# Refining a nanobody against a PRC-barrel domain protein

The starting design is a nanobody (VHH) seated against the N-terminal helix and neighboring loop of a PRC-barrel domain containing protein from Actinomycetes.

Target sequence: MGYRERRVEMIARAAAPYLEPGEQIRTGFMTVTGSGIITVPAETIVVTDRAVLVVGRDGAQRLPRDVRFGKPSGIYHKFELDRTYKVHRQWFKEVVAADEALGASSTDDGPAAGPAAGEH

Starting nanobody: QVQLQESGGGLVQPGGSLRLSCAASGSTISKLIMGWYRQDPGKGRELVALIFTSGSTDYAGSVKGRFTISRDNAKNTVYLEMSSLKPEDTAVYYCNAISVDDDGAFRMFWGQGTQVTVSS

Predicted structure:
């Protein structure tokens, strides 16, 4: 199993128990906790068309899908949801994809890809 | 575009068995993460079982040991074998598929549901 397939399984496994009817996974990434050069995996962030799921050992917290995570740089990127989270650069593509999906998933930005989309 | 059709639901007595089927079209199930969810009236959907492209499986604690998810790639069909059924297993059961494209974008598809009723 390749690196991408393992990430897909991790994201899907984390999200699956908490999805609502019709909810669509967009992407996900793992946060870390710790200080200095020693960090350990913490939560899995799953970004859907409706929410940001913060999946930990004790369950998931569902947060609004209305904030951007910010353009990441360096080795770790910090962002704010209900609290401060930190993500290692190995996940920066997924962080960027989450912010891009926010722009694409907005109903106010124009028609989504679809055969029956309305005209405005 | 993946389409999913559930079948095999019905009325069964407590302690009985059923096999649900989910026939897929539009993609081969060997490339999909497949799952079963169920919904009680007035509640959100609950994950029942997942089968990953690797063949690895996950189950909700409430069904572990009683339910088995499997797939038949030749028939492009996923099954849920349910045994030792209890009244609390009564629900509409939905098939779900997750695909991930070459760019890492998730696509999720849901079936229409099939009713399972466990009653004396």
């Amino acid at each position: 199993m390749g690196y991408r397939e393992r990430r897909v399984e991790m994201i899907a496994r984390a999200a699956a128990p908490y999805l609502e009817p019709g909810e669509q996974i967009r992407t996900g990434f793992m946060t870390v906790t710790g200080s200095g050069i020693i960090t350990v995996p913490a939560e899995t962030i799953v970004v859907t068309d409706r929410a940001v799921l913060v999946v930990g050992r004790d369950g998931a917290q569902r947060l609004p899908r209305d904030v951007r995570f910010g353009k990441p740089s360096g080795i770790y990127h910090k962002f704010e949801l209900d609290r401060t989270y930190k993500v290692h650069r190995q996940w920066f593509k997924e962080v960027v994809a989450a912010d891009e999906a926010l722009g694409a998933s907005s109903t106010d930005d124009g028609p989504a890809a679809g055969p029956a989309a309305g005209e405005h | 575009q993946v389409q999913l059709q559930e079948s095999g639901g019905g009325l069964v007595q407590p302690g009985g068995s059923l096999r649900l089927s989910c026939a897929a079209s539009g993609s081969t199930i060997s490339k999909l993460i497949m799952g079963w969810y169920r919904q009680d009236p007035g509640k959100g959907r609950e994950l029942v079982a997942l089968i990953f492209t690797s063949g690895s499986t996950d189950y909700a604690g409430s069904v572990k040991g009683r339910f088995t998810i499997s797939r038949d790639n030749a028939k492009n069909t996923v099954y849920l074998e349910m045994s030792s059924l209890k009244p609390e297993d009564t629900a509409v059961y939905y098939c779900n598929a997750i695909s991930v494209d070459d760019d890492g974008a998730f696509r999720m598809f849901w079936g229409q549901g099939t009713q399972v009723t466990v009653s004396s």

Numbering runs sequentially along each chain, not by an antibody scheme. In the binder's CDR2, Phe52, Ser54 and Asp58 face target Glu9 and Arg13. In its CDR3, Phe106 covers a largely nonpolar patch and Met108 lies along the target's loop, while framework residues surround target Ala16.

Every structure and binding effect here is computed rather than measured. Each round makes several swaps in the parent sequence, the best design so far, so any explanation involving one swap is an inference.

## Round 1

Problem: Is S54V/G104E/F106Q predicted to gain binding?

Solution: No, it is predicted to lose heavily, and the parent stays. The variant cannot be placed reliably. Valine cannot reproduce Ser54's hydrogen bond to target Glu9, and polar glutamine probably replaces Phe106 poorly against target Val8, Ile11 and Ile25.

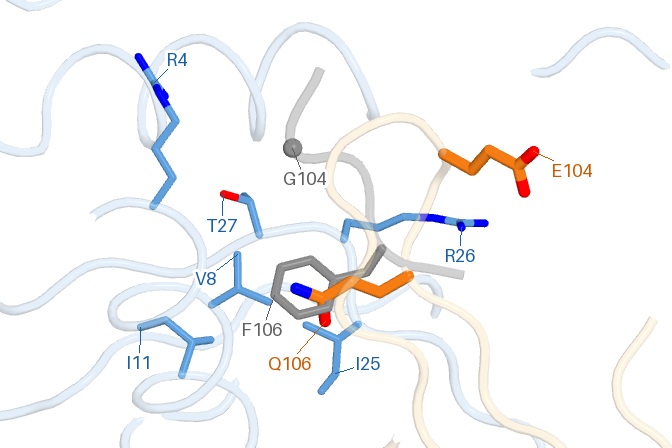
F106Q and G104E near target Arg4, Val8, Ile11 and Ile25, with old side chains gray, new ones orange and target residues blue. Only one of the repeated predictions is pictured each time, with dashes for its possible hydrogen bonds; some don't hold up in repeat predictions, and the text doesn't count them.

## Round 2

Problem: What is the expected affinity change for K31T/D103Y/M108Y?

Solution: A large increase, making this the parent sequence. Tyr108 keeps methionine's packing against target Gln24 and Ile25 and hydrogen-bonds to the latter's backbone, which suits a ring with a polar tip. Tyr103 leans on target Lys93, whereas aspartate only grazed target Arg4. Binder position 31 makes no lasting contact either way. The nanobody shifts, giving up framework contacts at target Ala16 and gaining a backbone bond to target Gly22.

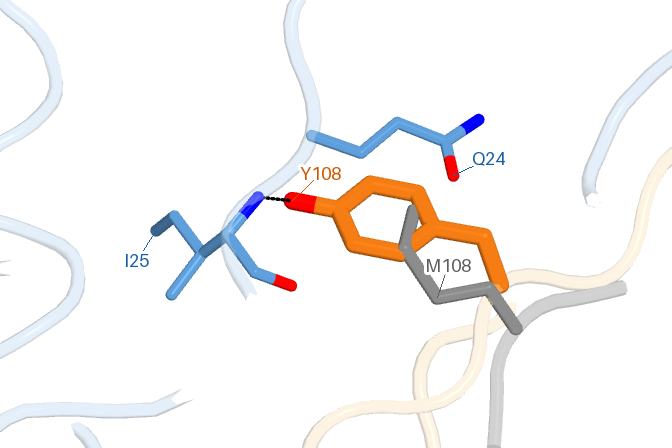
M108Y beside target Gln24 and Ile25, with the old binder overlaid on the new pose.

## Round 3

Problem: What happens to predicted binding when the binder carries F52V/S54Q/D58G/Y108F?

Solution: It deteriorates sharply, and the parent is kept. No dependable pose emerges. Phe108 lacks tyrosine's hydroxyl for bonding to target Ile25, and Val52 probably covers less of the target helix than the ring it replaces.

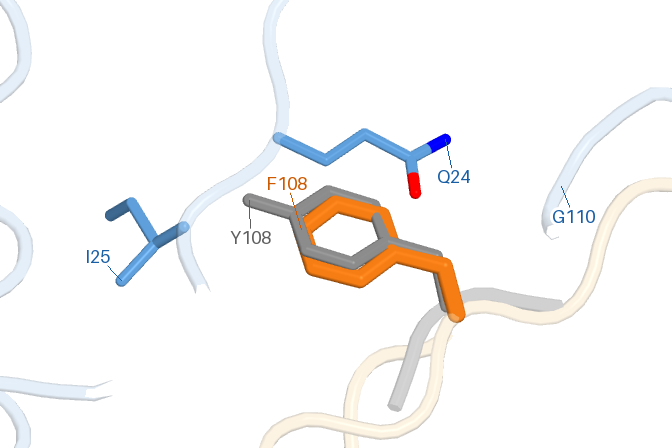
Y108F near target Gln24 and Ile25, with the variant overlaid on the earlier pose.

## Round 4

Problem: Should D58N/S99E/Y108M be considered a predicted gain-of-binding variant?

Solution: No, the predicted loss is large, so it is dropped. Met108 touches target Ile25 without tyrosine's hydrogen bond, and Phe52 slips off target Ala12 and Arg13. Asn58 gains hydrogen bonds to target Glu9 and Arg13, apparently too little compensation. Binder position 99 remains out of steady contact.

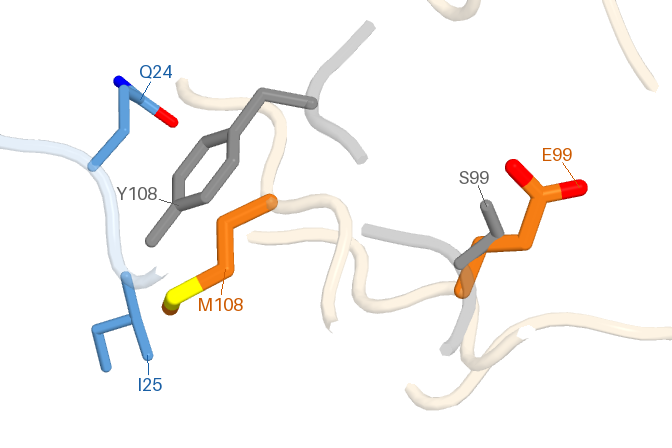
Y108M and S99E, shown with target Gln24 and Ile25.

## Round 5

Problem: How is affinity expected to change with F52Y/D102W/Y103Q/F106D?

Solution: It decreases, and the parent stands. The nanobody sits differently. Asp106 meets only target Val8, abandoning phenylalanine's contacts around target Ile11 and Ile25, a patch likely unsuited to charge. Trp102 forfeits the salt bridge to target Arg4, and Gln103 leaves target Lys93.

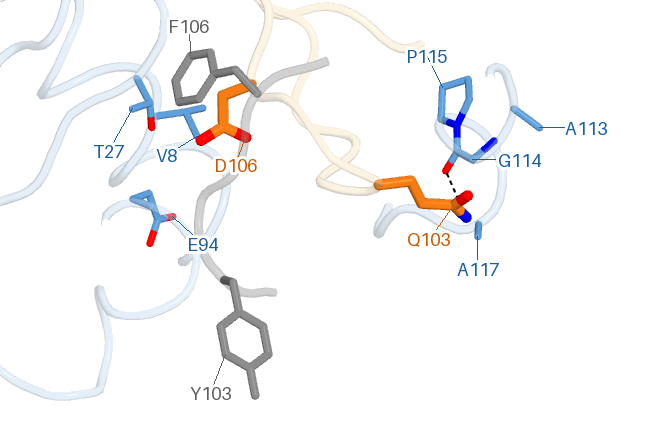
F106D and Y103Q, shown with target Val8, Thr27 and Glu94.

## Round 6

Problem: What becomes of modelled binding with D58N/V100N/Y103S?

Solution: It deteriorates greatly, so the swaps are discarded. Polar Asn100 loses valine's packing against target Val8 and its backbone bond to target Arg4. Small Ser103 scarcely reaches target Lys93, where tyrosine rested. Together they may loosen CDR3.

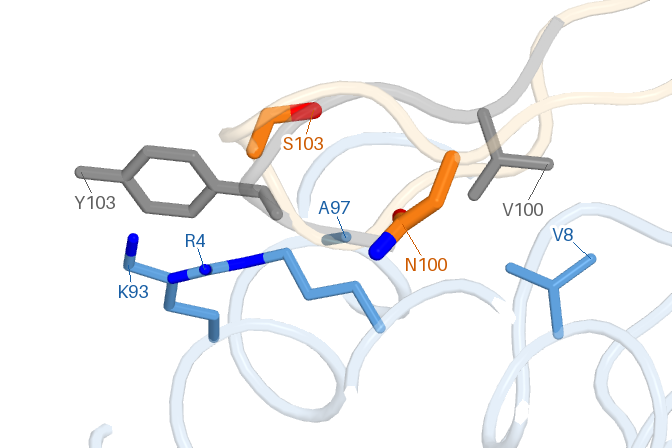
V100N and Y103S near target Arg4, Val8, Lys93 and Ala97.

## Round 7

Problem: Does F52D/D58V/D101S/Y103F count as a predicted gain in binding?

Solution: No, it is a large predicted loss, and the parent remains. There is no trustworthy pose to explain it. One plausible cause is that Asp52 puts a negative charge where a ring lay against target Glu9.

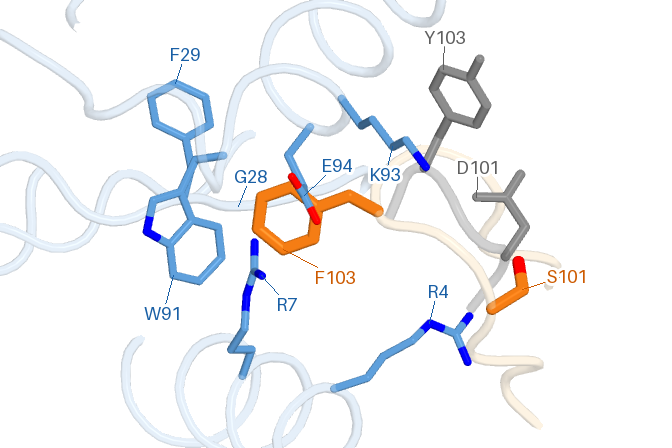
Y103F and D101S near target Arg4, Lys93 and Glu94, with the variant overlaid on the earlier pose.

## Round 8

Problem: What affinity change is expected from D102G/G104S/F106Y?

Solution: A large decrease, leaving the parent in place. Tyr106 touches target Val8 but loses phenylalanine's wider packing and backbone bond to target Arg26, suggesting that this site accommodates a hydroxyl poorly. Gly102 also gives up the salt bridge to target Arg4, and Ser104 the backbone bond to target Thr27.

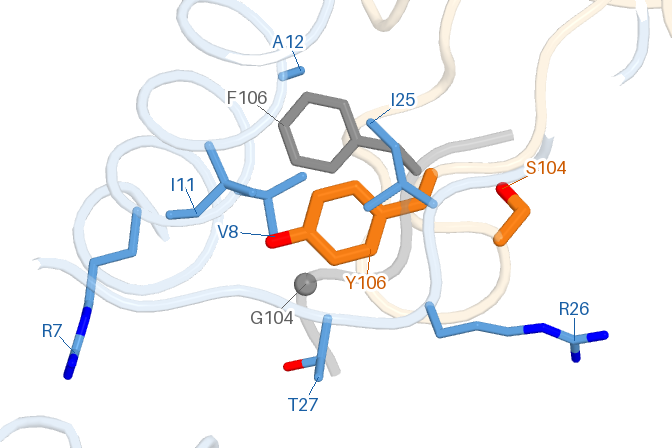
F106Y and G104S near target Val8, Ile25 and Thr27, with the old binder overlaid on the new pose.

## Round 9

Problem: How does predicted binding respond to D102W/G104R/F106Y?

Solution: It falls steeply, and nothing is carried forward. The variant's position on the target is uncertain. Tryptophan cannot keep Asp102's salt bridge to target Arg4, and tyrosine may again disturb the site Phe106 fills. The effect of the binder's Arg104 cannot be separated from these.

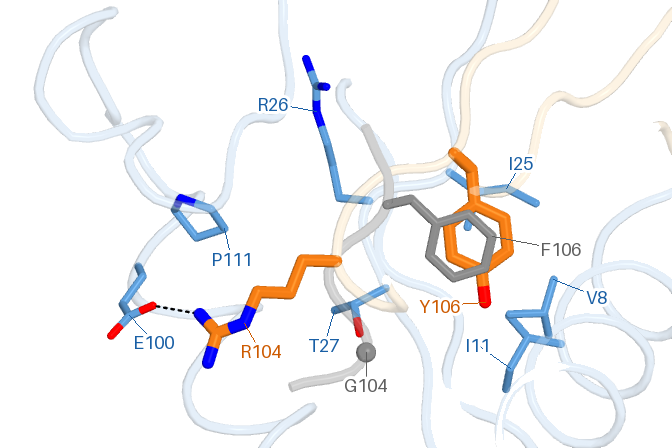
F106Y and G104R, shown with target Val8, Ile11, Ile25 and Thr27.

## Round 10

Problem: Is I33A/T53A/V100L a gain-of-binding variant in the predictions?

Solution: Yes, it gains predicted binding and becomes the parent sequence. Leu100 trades valine's contact with target Val8 for target Arg4 and Arg7, whose long carbon stems can support a nonpolar side chain. Ala53 settles against target Glu5, which threonine only brushed, while Ala33 remains marginal. The smaller residues may permit the accompanying shift, which brings Phe106 onto target Val8.

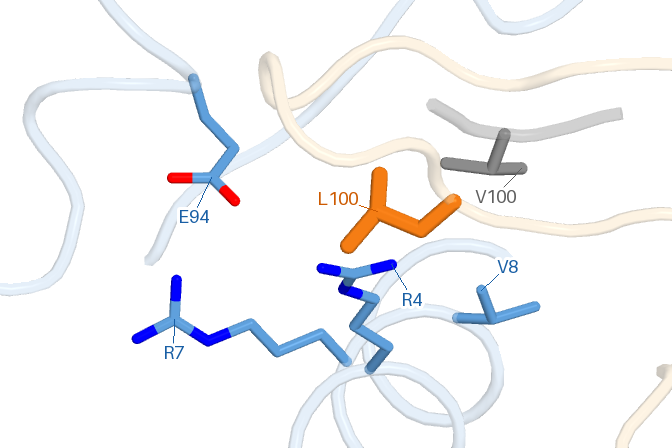
V100L among target Arg4, Arg7, Val8 and Glu94.

## Round 11

Problem: What is the expected effect of Y103S/G104D/Y108M on affinity?

Solution: A large decrease, so the parent is retained. Asp104 forms salt bridges with target Arg4 and Lys93 but loses glycine's backbone bond to target Thr27. Met108 lacks tyrosine's bond to target Ile25, and CDR2 sheds contacts as the pose moves. The new charge pairs seem unable to offset this.

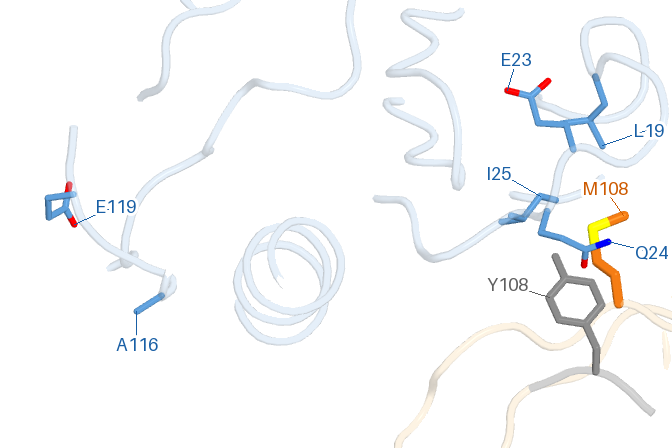
Y108M beside target Leu19, Gln24 and Ile25.

## Round 12

Problem: What happens to computed binding when the nanobody carries L32Y/D58L/G104R/A105L?

Solution: It improves, and this becomes the parent sequence. Arg104 keeps glycine's backbone bond to target Thr27 and adds a hydrogen bond to target Tyr3 and a salt bridge to target Glu94. These may outweigh repulsion from nearby target Arg7 and Lys93.

The leucines turn glancing contacts into packing, Leu58 against target Arg13 and Ala16, and Leu105 against target Arg26 and Ala97. Each site offers an arginine stem and an alanine methyl, plausible partners for leucine. Binder position 32 still makes no steady contact.

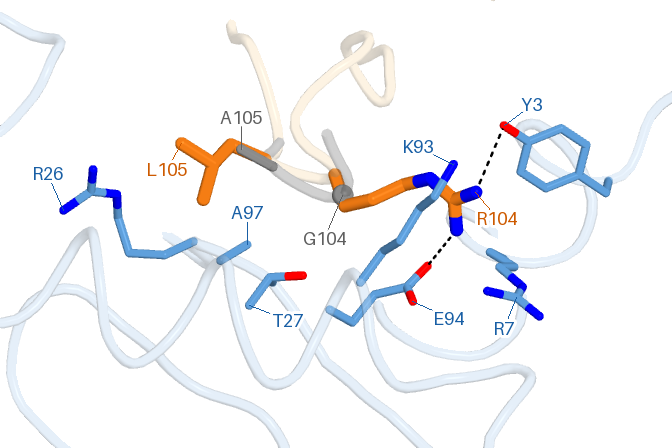
G104R and A105L among target Tyr3, Arg26, Lys93, Glu94 and Ala97.

## Round 13

Problem: Should S54R/I98Y/L100I/D101K be expected to gain binding?

Solution: No, a large loss is expected, and the parent holds. Arg54 turns serine's hydrogen bond with target Glu9 into a salt bridge. However, Ile100 and Lys101 lose their backbone bonds to target Arg4, and Asp102 loses its salt bridge there. Lysine's positive charge may be unwelcome near that arginine.

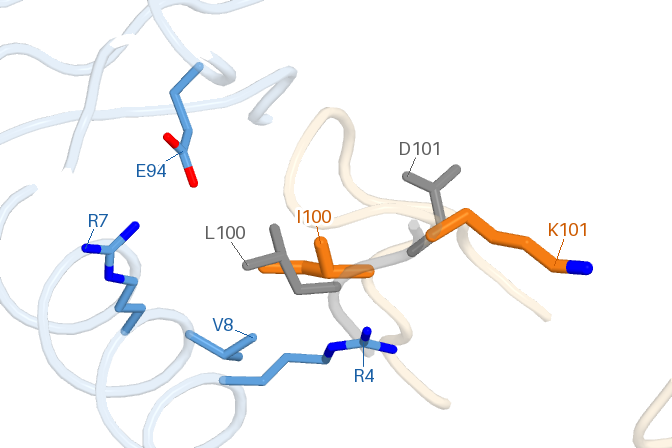
L100I and D101K near target Arg4, Arg7 and Val8.

## Round 14

Problem: Which way is affinity predicted to move with L58K/I98V/D101F?

Solution: Far down, so the variant is set aside. Lys58 places a positive charge beside target Arg13, where leucine packed, and is probably repelled. Phe101 loses the backbone bond to target Arg4, and in the shifted pose Arg104 leaves target Tyr3.

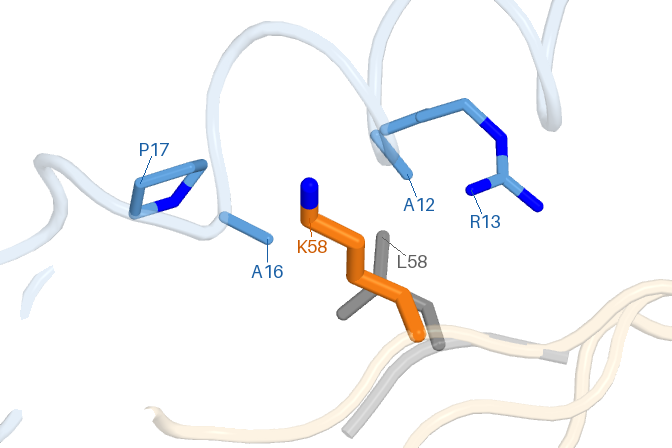
L58K beside target Ala12, Arg13, Ala16 and Pro17.

## Round 15

Problem: How does modelled binding fare with Y103G/F106G/Y108Q?

Solution: It deteriorates severely, and the parent is unchanged. Gly106 has no side chain to cover target Val8, Ile11 and Ile25, and Gln108 only skims target Gln24, without tyrosine's hydrogen bond. The binder's Leu105 moves onto the vacated patch but apparently cannot replace the rings.

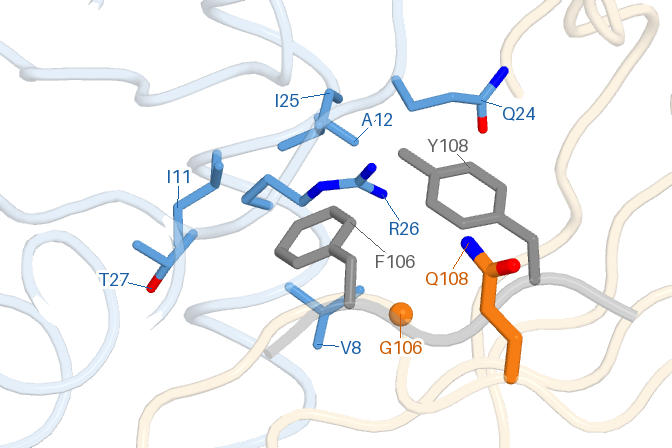
F106G and Y108Q near target Val8, Ile11, Gln24 and Ile25.

## Round 16

Problem: Is a gain in binding predicted for R104Y/L105A/Y108L?

Solution: No, a large loss is, and the parent stays. Tyr104 preserves much of arginine's packing but neither the salt bridge to target Glu94 nor the hydrogen bond to target Tyr3. Ala105 hardly reaches target Arg26 and Ala97, and Leu108 loses the bond to target Ile25. Each loss may contribute.

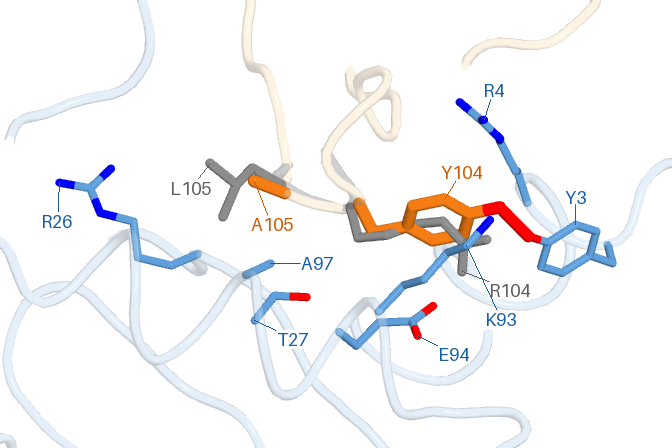
R104Y and L105A among target Tyr3, Arg26, Glu94 and Ala97.

## Round 17

Problem: What is the expected affinity change for F52L/I98V/R104G?

Solution: A decrease, so the swaps are not kept. Gly104 retains only the backbone bond to target Thr27, surrendering arginine's side-chain contacts. Leu52 still meets target Glu9 but no longer target Ala12 or Arg13, suggesting that phenylalanine spans this helix better.

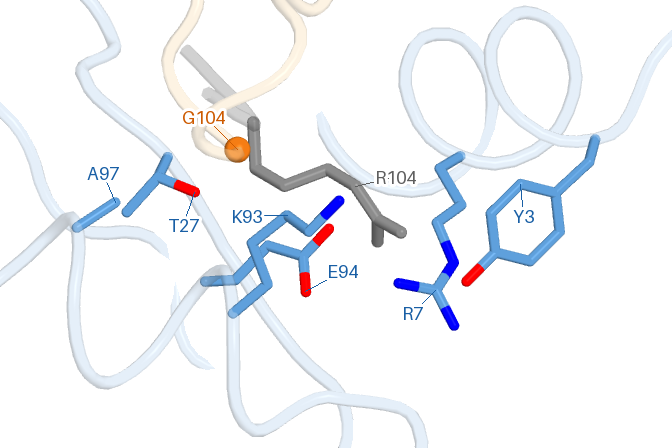
R104G near target Tyr3, Thr27, Lys93 and Glu94.

## Round 18

Problem: What happens to predicted binding with A53Y/S56R/R104K/Y108S?

Solution: It drops greatly, and the parent remains. Ser108 loses tyrosine's hold on target Gln24 and Ile25. Lys104 still bonds to target Tyr3 but forms no salt bridge with target Glu94. Arg56 pairs with target Glu9, yet replaces serine's hydrogen bond to target Arg13 with likely repulsion.

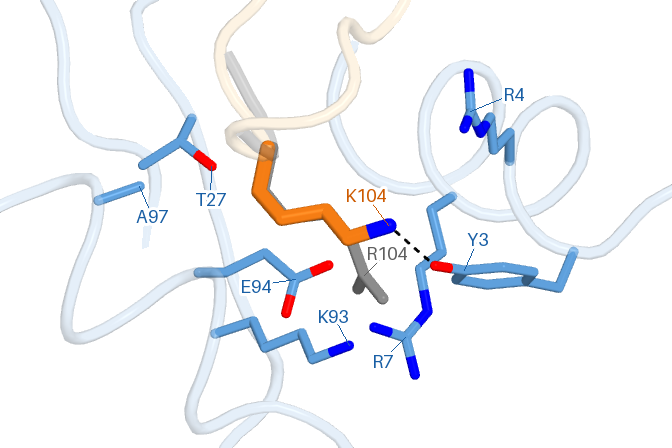
R104K among target Tyr3, Arg4, Lys93 and Glu94.

## Round 19

Problem: Should F52K/T57Y/Y103R/R104Y be classed as a predicted gain in binding?

Solution: No, the predicted loss is large, and the parent is kept. No reliable placement is found. Lys52 would bring positive charge near target Arg13 in place of a packed ring, and Tyr104 cannot supply arginine's salt bridge to target Glu94.

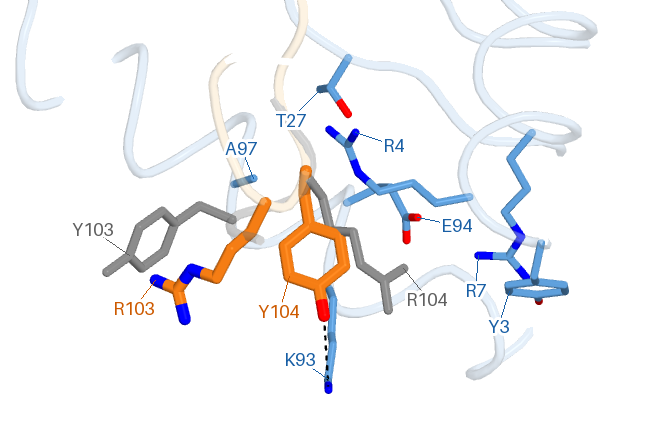
R104Y and Y103R, shown with target Tyr3, Arg4, Lys93 and Glu94.

## The final design and what the target wants

The best design comes from round 12 and is predicted to bind far better than the start. It combines K31T/D103Y/M108Y, I33A/T53A/V100L and L32Y/D58L/G104R/A105L, and its interface is modelled with confidence.

Final nanobody: QVQLQESGGGLVQPGGSLRLSCAASGSTISTYAMGWYRQDPGKGRELVALIFASGSTLYAGSVKGRFTISRDNAKNTVYLEMSSLKPEDTAVYYCNAISLDDYRLFRYFWGQGTQVTVSS

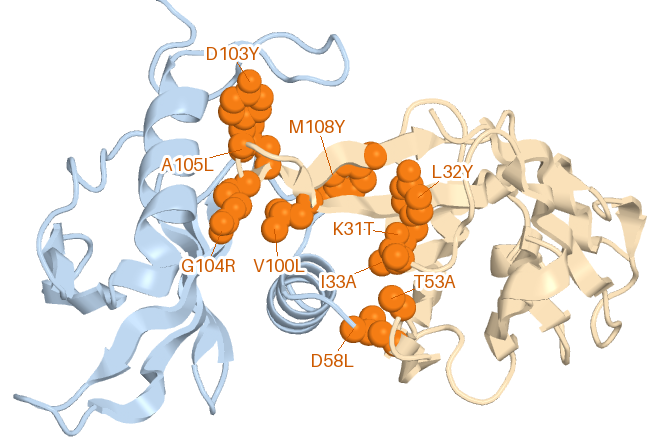
The final complex, with the target pale blue, the binder pale orange and side chains that differ from the start as orange spheres.

The predictions favor a CDR3 anchored by two rings. Phe106 covers target Val8, Ile11 and Ile25, while Tyr108 lies against target Gln24 and bonds to the neighboring backbone. Every variant replacing either ring fares worse, though always with other swaps present.

Around these, the favored design holds target Arg4 with Leu100, the Asp101 backbone and acidic Asp102. Its Arg104 reaches target Tyr3 and Glu94, and nonpolar Leu105 covers target Arg26 and Ala97. In CDR2, the predictions favor Phe52 and Leu58 against the helix, with small, polar Ser54 and Ser56 bonding to target Glu9.

They disfavor polar or tiny residues at binder position 106, loss of the tyrosine at 108, positive charge beside target Arg13, and new salt bridges that come at the cost of established packing and backbone hydrogen bonds.